# Side-chain swaps in a minibinder against FlbT

The target is the probable flagellum biosynthesis repressor protein FlbT from Sinorhizobium medicae.

Target sequence: MKSTLRISLKSGERIFVNGAVLRVDRKVAIEFLNDVTFLLENHVLQPEDATTPLRQLYFIAQMILINPEGADQSTSMFRKSIVMLVNCFRNDEVLAELKRIDGLVTQGRAFEALKAIRALYPIEDQILNAQEMTPATVEQIRKEIAPWR

Starting minibinder sequence: MDEEELARYAFLFTKMKYGMAVHNGASDDPKYKKIEEKLDEASYYFQKGDIENLKKVAKEIYELMKEAGISSPYLEKLFKKLLS

Backbone model:
């Protein structure tokens, strides 16, 4: 076993696992002993928070994970969004990451796609807050997300 | 981010902000109908890579959105940077 993933859930917190929705009635620690698809409640983006193009992309991708019955429609929306975003950027690292994200969704790996999209948030934060994108910021985007904590 | 990238991003953000602010039915209002016509025009410029016209029409769309009560501090910043 290469590694096990241990997560903590607070009382009342939800987790989405392989299409099931679980809620815990107290603080618990869960250890996944094999690979599973899951989404923690604190990584769920609410509709009112999907206020930028990349946050909207995240929201669409999480709908693939949360609503398997509608996954084909959500995947179509996701691909349209990716095409528009790819046409917004010239930075090769950003473009490569967007193409990798698209590949992850195509392979049915929406959970990994969500992590990769979140790693791109600094691009929008820089644009929206007028911060200059630095070479270090671009490299950080490629390597950003620590494993789910 | 260069000028072309910023113009494309500003338009995409504008389009998304409009969609979030306006549910079904808003298209009946003449103000929203005008915005939607301009969004189609801007989408054409986006696809063709006509950045100068894209910038102009995207700004027009945002000004019409503000007249309709839809605004964003971030879009204000983006358009000031883009058109300065």
């Amino acid at each position: 076993m290469k590694s096990t993933l241990r997560i903590s859930l607070k009382s009342g917190e939800r987790i989405f696992v392989n299409g099931a929705v679980l809620r815990v009635d107290r603080k618990v620690a869960i250890e996944f002993l094999n690979d599973v698809t899951f989404l923690l409640e604190n990584h769920v983006l609410q509709p009112e928070d999907a206020t930028t193009p990349l946050r909207q992309l995240y929201f669409i991708a999480q709908m693939i994970l949360i609503n398997p019955e509608g996954a084909d429609q959500s995947t179509s929306m996701f691909r349209k969004s990716i095409v528009m975003l790819v046409n917004c950027f010239r930075n090769d690292e950003v473009l490569a990451e967007l193409k990798r994200i698209d590949g992850l969704v195509t392979q049915g790996r929406a959970f990994e796609a969500l992590k990769a999209i979140r790693a791109l948030y600094p691009i929008e934060d820089q644009i929206l807050n007028a911060q200059e994108m630095t070479p270090a910021t671009v490299e950080q985007i490629r390597k950003e997300i620590a494993p789910w904590r | 981010m260069d000028e072309e990238e910023l113009a494309r991003y500003a338009f995409l953000f504008t389009k998304m902000k409009y969609g979030m602010a306006v549910h079904n039915g808003a298209s009946d209002d003449p103000k929203y109908k005008k915005i939607e016509e301009k969004l189609d025009e801007a989408s054409y410029y986006f696809q063709k890579g006509d950045i100068e016209n894209l910038k102009k029409v995207a700004k027009e769309i945002y000004e019409l959105m503000k007249e309709a009560g839809i605004s964003s501090p971030y879009l204000e910043k983006l358009f000031k940077k883009l058109l300065s």

All structures and binding changes here are computational predictions, not experimental observations.

## Step 1: Glu4→Ser

With Glu4→Ser in place, predicted binding falls far below that of the starting design. Glu4, in the binder's first helix, lies against target Arg90 and forms a salt bridge with it. Serine is short and uncharged, and the variant has no reliably modelled position on FlbT. The charge pair may therefore help anchor this end of the helix. The starting design remains the incumbent, the best design so far.

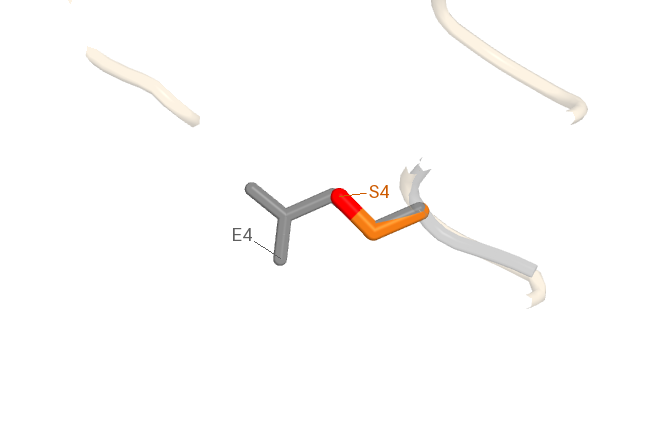
Glu4→Ser, with the old binder laid onto the new pose, the old side chain gray and the new one orange; target residues, otherwise blue, are too distant to be drawn. Only one of the repeated predictions is pictured each time, with dashes for its possible hydrogen bonds; some don't hold up in repeat predictions, and the text doesn't count them.

## Step 2: Met16→Ile

With Met16→Ile, computed binding comes out much weaker than for the incumbent. Met16, further along helix 1, rests on target Thr51, Thr52, Pro53 and Gln56. The variant docks differently, with Ile16 meeting target Phe59, Met63 and Ile66. Methionine's long, flexible chain probably fits the original patch in a way that a shorter, branched one cannot. Met16 stays.

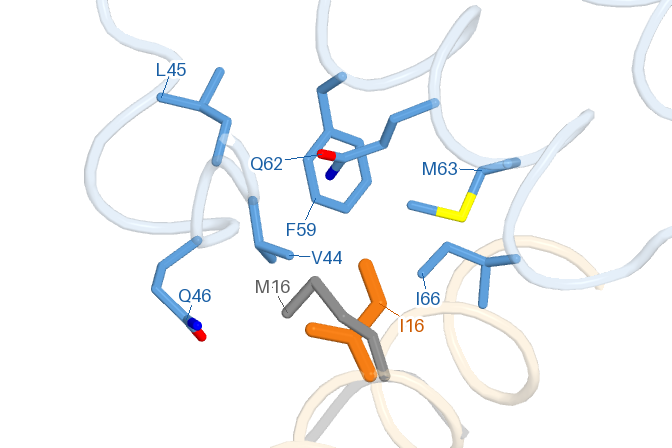
Met16→Ile, with the old binder overlaid on the new pose, near target Phe59, Met63 and Ile66.

## Step 3: Met20→Gln

The swap is Met20→Gln, and predicted affinity improves. Met20 in helix 1 only leans on target Ala50, whereas glutamine hydrogen-bonds to the backbone of that residue and to target Gln56. Binder Leu78 also gains contact with target Leu128. An amide of similar reach appears to make use of polar groups that methionine leaves unpaired. Gln20 is carried forward.

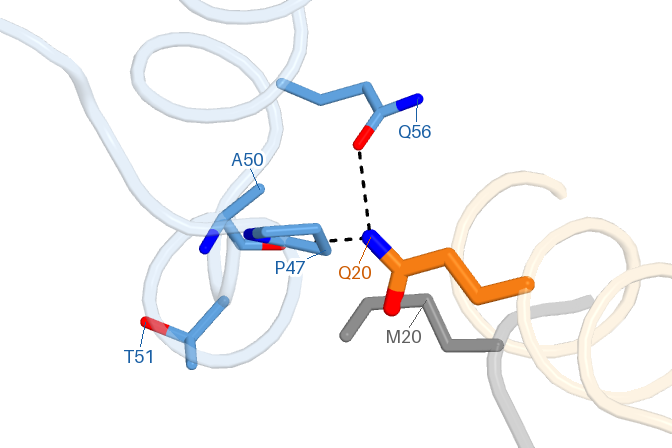
Met20→Gln beside target Pro47, Ala50, Thr51 and Gln56.

## Step 4: Tyr9→Glu, Phe13→Gly and Met16→His

Evaluated together, Tyr9→Glu, Phe13→Gly and Met16→His hurt predicted binding badly. All three lie on one face of helix 1. Tyr9 contacts target Pro53 and Ile127 and hydrogen-bonds to Glu124. Binder Phe13 covers target Thr52, Pro53 and Leu128, and binder Met16 also adjoins that proline.

The variant sits differently: Glu9 and Gly13 merely graze target Lys99, while His16 bonds to the backbone of target Val86 and touches Leu95. Removing so much nonpolar surface plausibly undoes the binding face, though no single swap can be blamed. None is kept.

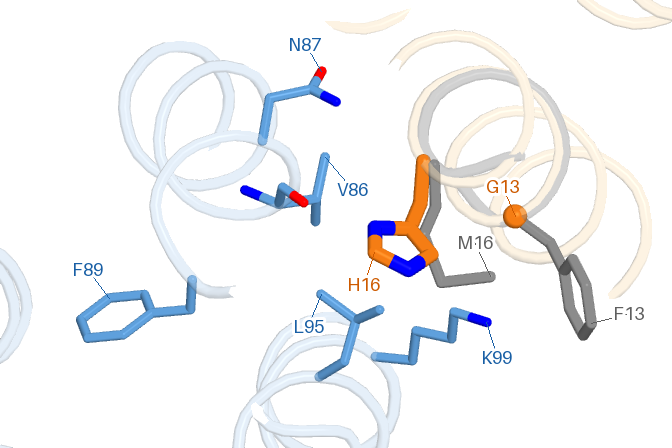
Met16→His and Phe13→Gly, with the old binder overlaid on the new pose, near target Val86, Leu95 and Lys99.

## Step 5: Gln20→Lys

The Gln20→Lys variant, modelled with the target, is seemingly a weaker binder than the incumbent. Lysine keeps the hydrogen bond to the backbone of target Ala50 but loses the one to Gln56. Binder Phe11 and Phe46 also leave target Met84, and new contacts with target Phe89 and Glu132 do not compensate. An amide can both donate and accept hydrogen bonds, while lysine's amine only donates, which may explain the preference. Gln20 stays.

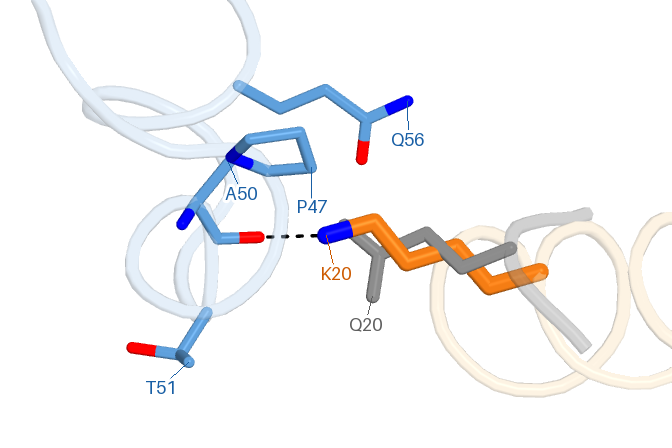
Gln20→Lys beside target Pro47, Ala50, Thr51 and Gln56.

## Step 6: Glu5→Lys, Gln20→Phe and Lys81→Glu

With Glu5→Lys, Gln20→Phe and Lys81→Glu in place, predicted binding drops steeply. In the incumbent, Glu5 of helix 1 lies along target Cys88, Phe89 and Arg90 and bonds to the Arg90 backbone. Binder Gln20 makes its hydrogen bonds, and Lys81 of helix 4 bonds to the backbone of target Ile127.

The variant's placement is too uncertain to assign contacts. A positive charge near target Arg90 could be repelled, and phenylalanine cannot replace glutamine's bonds, but these effects are not separable here. The incumbent stands.

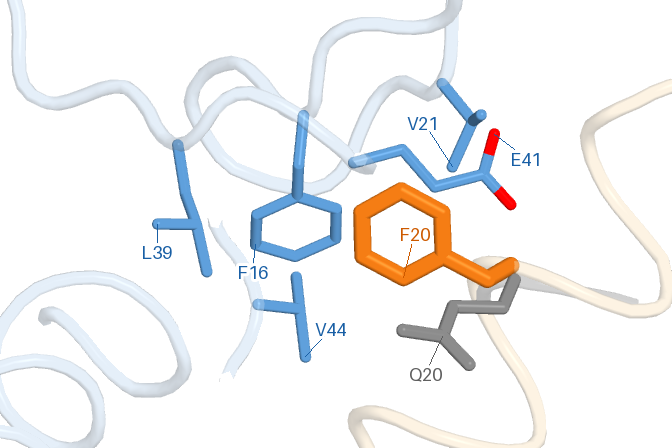
Gln20→Phe, with the old binder overlaid on the new pose, near target Phe16, Val21, Leu39, Glu41 and Val44.

## Step 7: Phe13→Ile, Tyr74→Glu and Lys81→Val

With Phe13→Ile, Tyr74→Glu and Lys81→Val, computed binding comes out stronger than for the incumbent. Where Phe13 spans target Thr52, Pro53 and Leu128, isoleucine touches only Pro53. In helix 4, Glu74 retains tyrosine's contact with target Leu128 but not with Thr52. Val81 gives up the backbone bond to target Ile127 and finds no lasting partner.

Although the swapped residues touch less, their neighbours touch more: binder Tyr9 reaches target Phe89, and binder Lys17 rests on target Thr51 and bonds to its backbone. Trimming bulky groups may let helix 1 settle better, but the credit belongs to the set. All three swaps are carried forward.

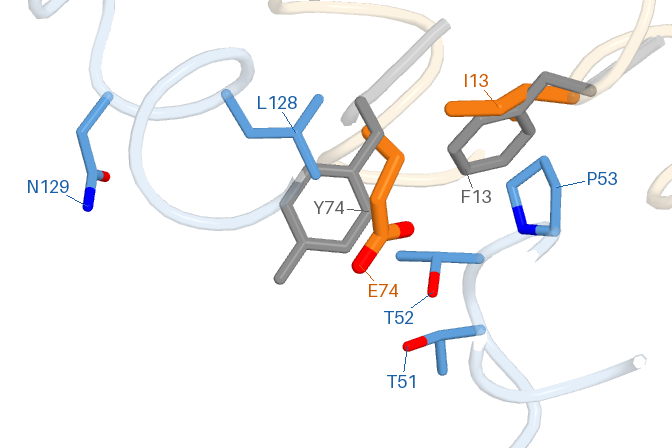
Phe13→Ile and Tyr74→Glu among target Thr51, Thr52, Pro53, Leu128 and Asn129.

## Step 8: Leu12→Met

The swap is Leu12→Met, and predicted affinity worsens. Leu12, in the middle of helix 1, sits against target Pro53, Met84 and Leu85. Methionine keeps these and adds Cys88, and helix 4 picks up target Ala130 and Gln131. However, binder Gln20 loses its bond to target Gln56. That loss, or the cost of ordering a more flexible side chain, may outweigh the added contact. Leu12 stays.

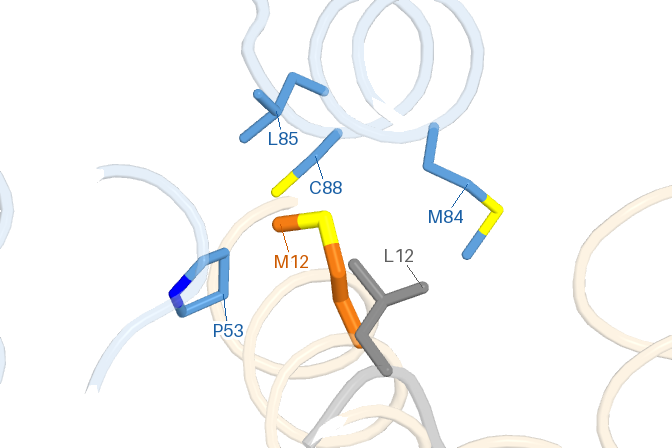
Leu12→Met against target Pro53, Met84, Leu85 and Cys88.

## Step 9: Arg8→Thr

On evaluation, Arg8→Thr severely hurts predicted binding. Arg8 reaches from helix 1 to lie on target Cys88 and hydrogen-bond to the Asn87 backbone. With threonine, no dependable arrangement of the complex emerges. Its short side chain probably cannot span the gap to that backbone. Arg8 is retained.

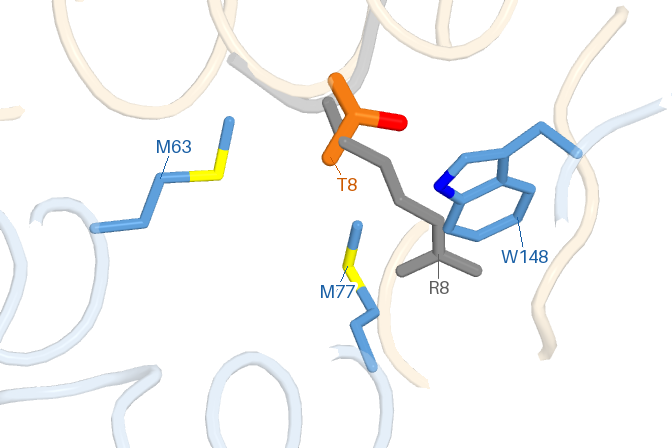
Arg8→Thr, with the old binder overlaid on the new pose, near target Met63, Met77 and Trp148.

## Step 10: Ile13→Val

Modelled in the complex, the Ile13→Val variant seems a slightly stronger binder than the incumbent. Valine, one carbon smaller, preserves the contact with target Pro53, while binder Lys17 loses its packing against target Thr51 but keeps the backbone bond. The contacts do not explain the small gain, though they suggest that a compact nonpolar group suffices here. Val13 joins the incumbent.

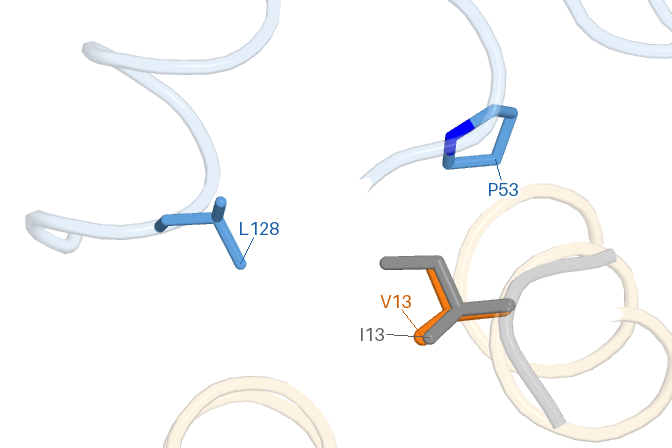
Ile13→Val beside target Pro53 and Leu128.

## Step 11: Phe46→Thr

With Phe46→Thr in place, predicted binding probably falls. Phe46 extends from helix 2 onto target Met84 and Asn87, whereas threonine makes no persistent contact. Binder Arg8 also loses its bond to the target Asn87 backbone, although gains elsewhere include a salt bridge from binder Lys77 to target Glu132. The large ring may brace this edge of the interface. Phe46 stays.

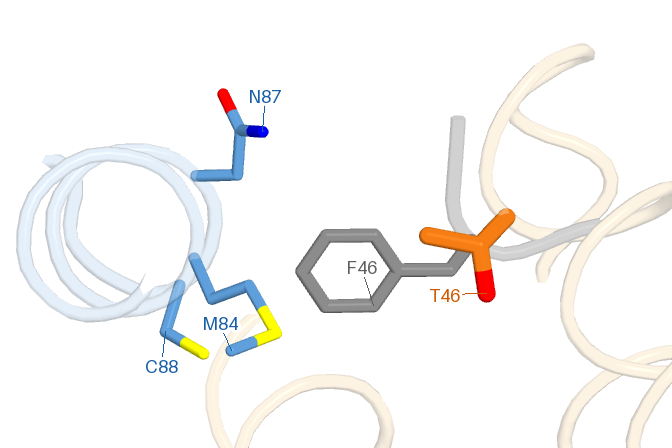
Phe46→Thr beside target Met84, Asn87 and Cys88.

## Step 12: Lys17→Gln

With Lys17→Gln, computed binding comes out weaker than for the incumbent. Both residues hydrogen-bond from helix 1 to the backbone of target Thr51, so the local contact does not explain the difference. Further away, binder Tyr9 leaves target Phe89 and binder Lys77 leaves target Leu128. New polar contacts with target Thr51, Arg142 and Arg149 apparently fail to make up for this. Lys17 is retained.

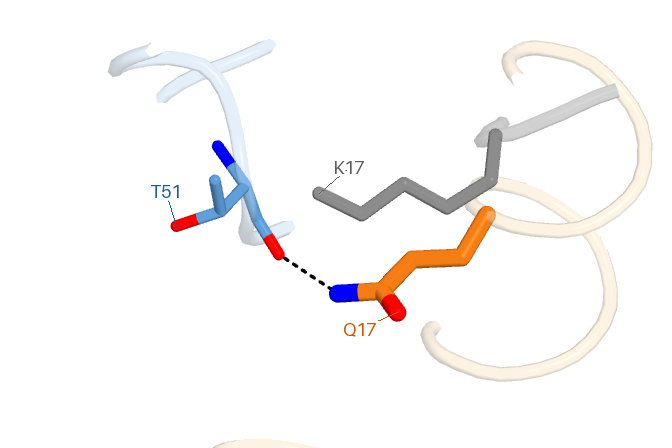
Lys17→Gln next to target Thr51.

## Step 13: Leu78→Phe

The swap is Leu78→Phe, and predicted affinity worsens greatly. Leu78 in helix 4 touches target Leu128, and phenylalanine reaches Ile127 as well. Yet binder Glu74 and Lys77 both lose target Leu128, and binder Lys17 trades its hydrogen bond to target Thr51 for simple contact. The bulkier ring may push its neighbours out of position. Leu78 stays.

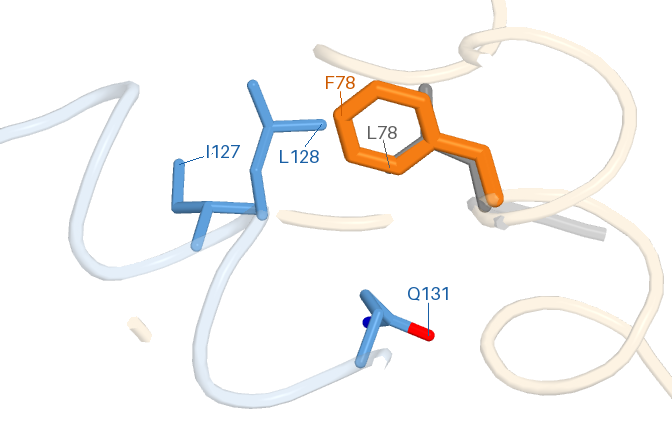
Leu78→Phe beside target Ile127, Leu128 and Gln131.

## Step 14: Tyr9→Asn, Leu12→Phe and Met16→Tyr

Evaluated as a set, Tyr9→Asn, Leu12→Phe and Met16→Tyr sharply reduce predicted binding. The original helix 1 residues together cover a target surface that includes Pro53, Met84, Cys88 and Glu124. In the variant's altered pose, Asn9 bonds to target Lys99, Phe12 lies among target Ile82, Val86 and Leu98, and Tyr16 bonds to target Asp92. Removing one ring and adding two others likely spoils the shape match, though the individual effects are unknown. The incumbent stands.

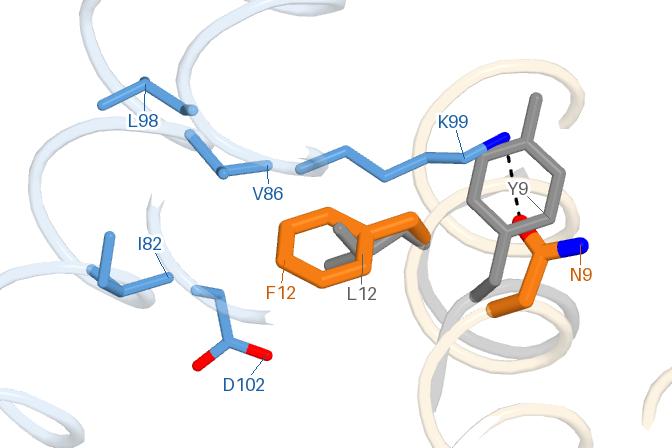
Leu12→Phe and Tyr9→Asn, with the old binder overlaid on the new pose, near target Ile82, Val86, Leu98, Lys99 and Asp102.

## What FlbT wants from a binder

The best design overall comes from step 10. It carries Phe13→Val, Met20→Gln, Tyr74→Glu and Lys81→Val, and is predicted to bind far better than the starting design.

Final sequence: MDEEELARYAFLVTKMKYGQAVHNGASDDPKYKKIEEKLDEASYYFQKGDIENLKKVAKEIYELMKEAGISSPELEKLFKVLLS

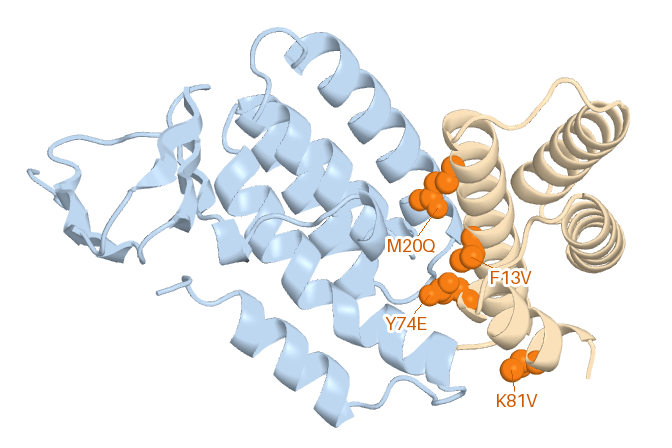
The final complex, with FlbT pale blue, the binder pale orange and the side chains that differ from the start as orange spheres.

The predictions favor an interface carried by binder helix 1, polar at its ends and largely nonpolar between them. At one end, acidic Glu4 and Glu5 engage target Arg90, and the long Arg8 reaches the backbone of target Asn87. In the middle, aromatic Tyr9, aliphatic Leu12, small Val13 and flexible Met16 fit the surface around target Pro53 and Cys88. At the other end, Lys17 and the amide of Gln20 donate hydrogen bonds to the target backbone at Thr51 and Ala50. Gln20's earlier bond to target Gln56 is absent from the final model.

On the flanks, the predictions favor leucine at binder position 78 against target Leu128 and, less certainly, an aromatic ring at position 46 against target Met84. Binder Glu74 and Val81 are supported only as part of a combined change.

The predictions argue against shortening binder Glu4 or Arg8, putting a branched residue at 16, replacing Leu12 with methionine, using glutamine at 17 or lysine at 20, and enlarging Leu78. At positions 12, 13 and 78, the favored designs have the side chain that touches no more of FlbT than its alternatives at this site, so a swap is best judged by how the whole interface settles around it.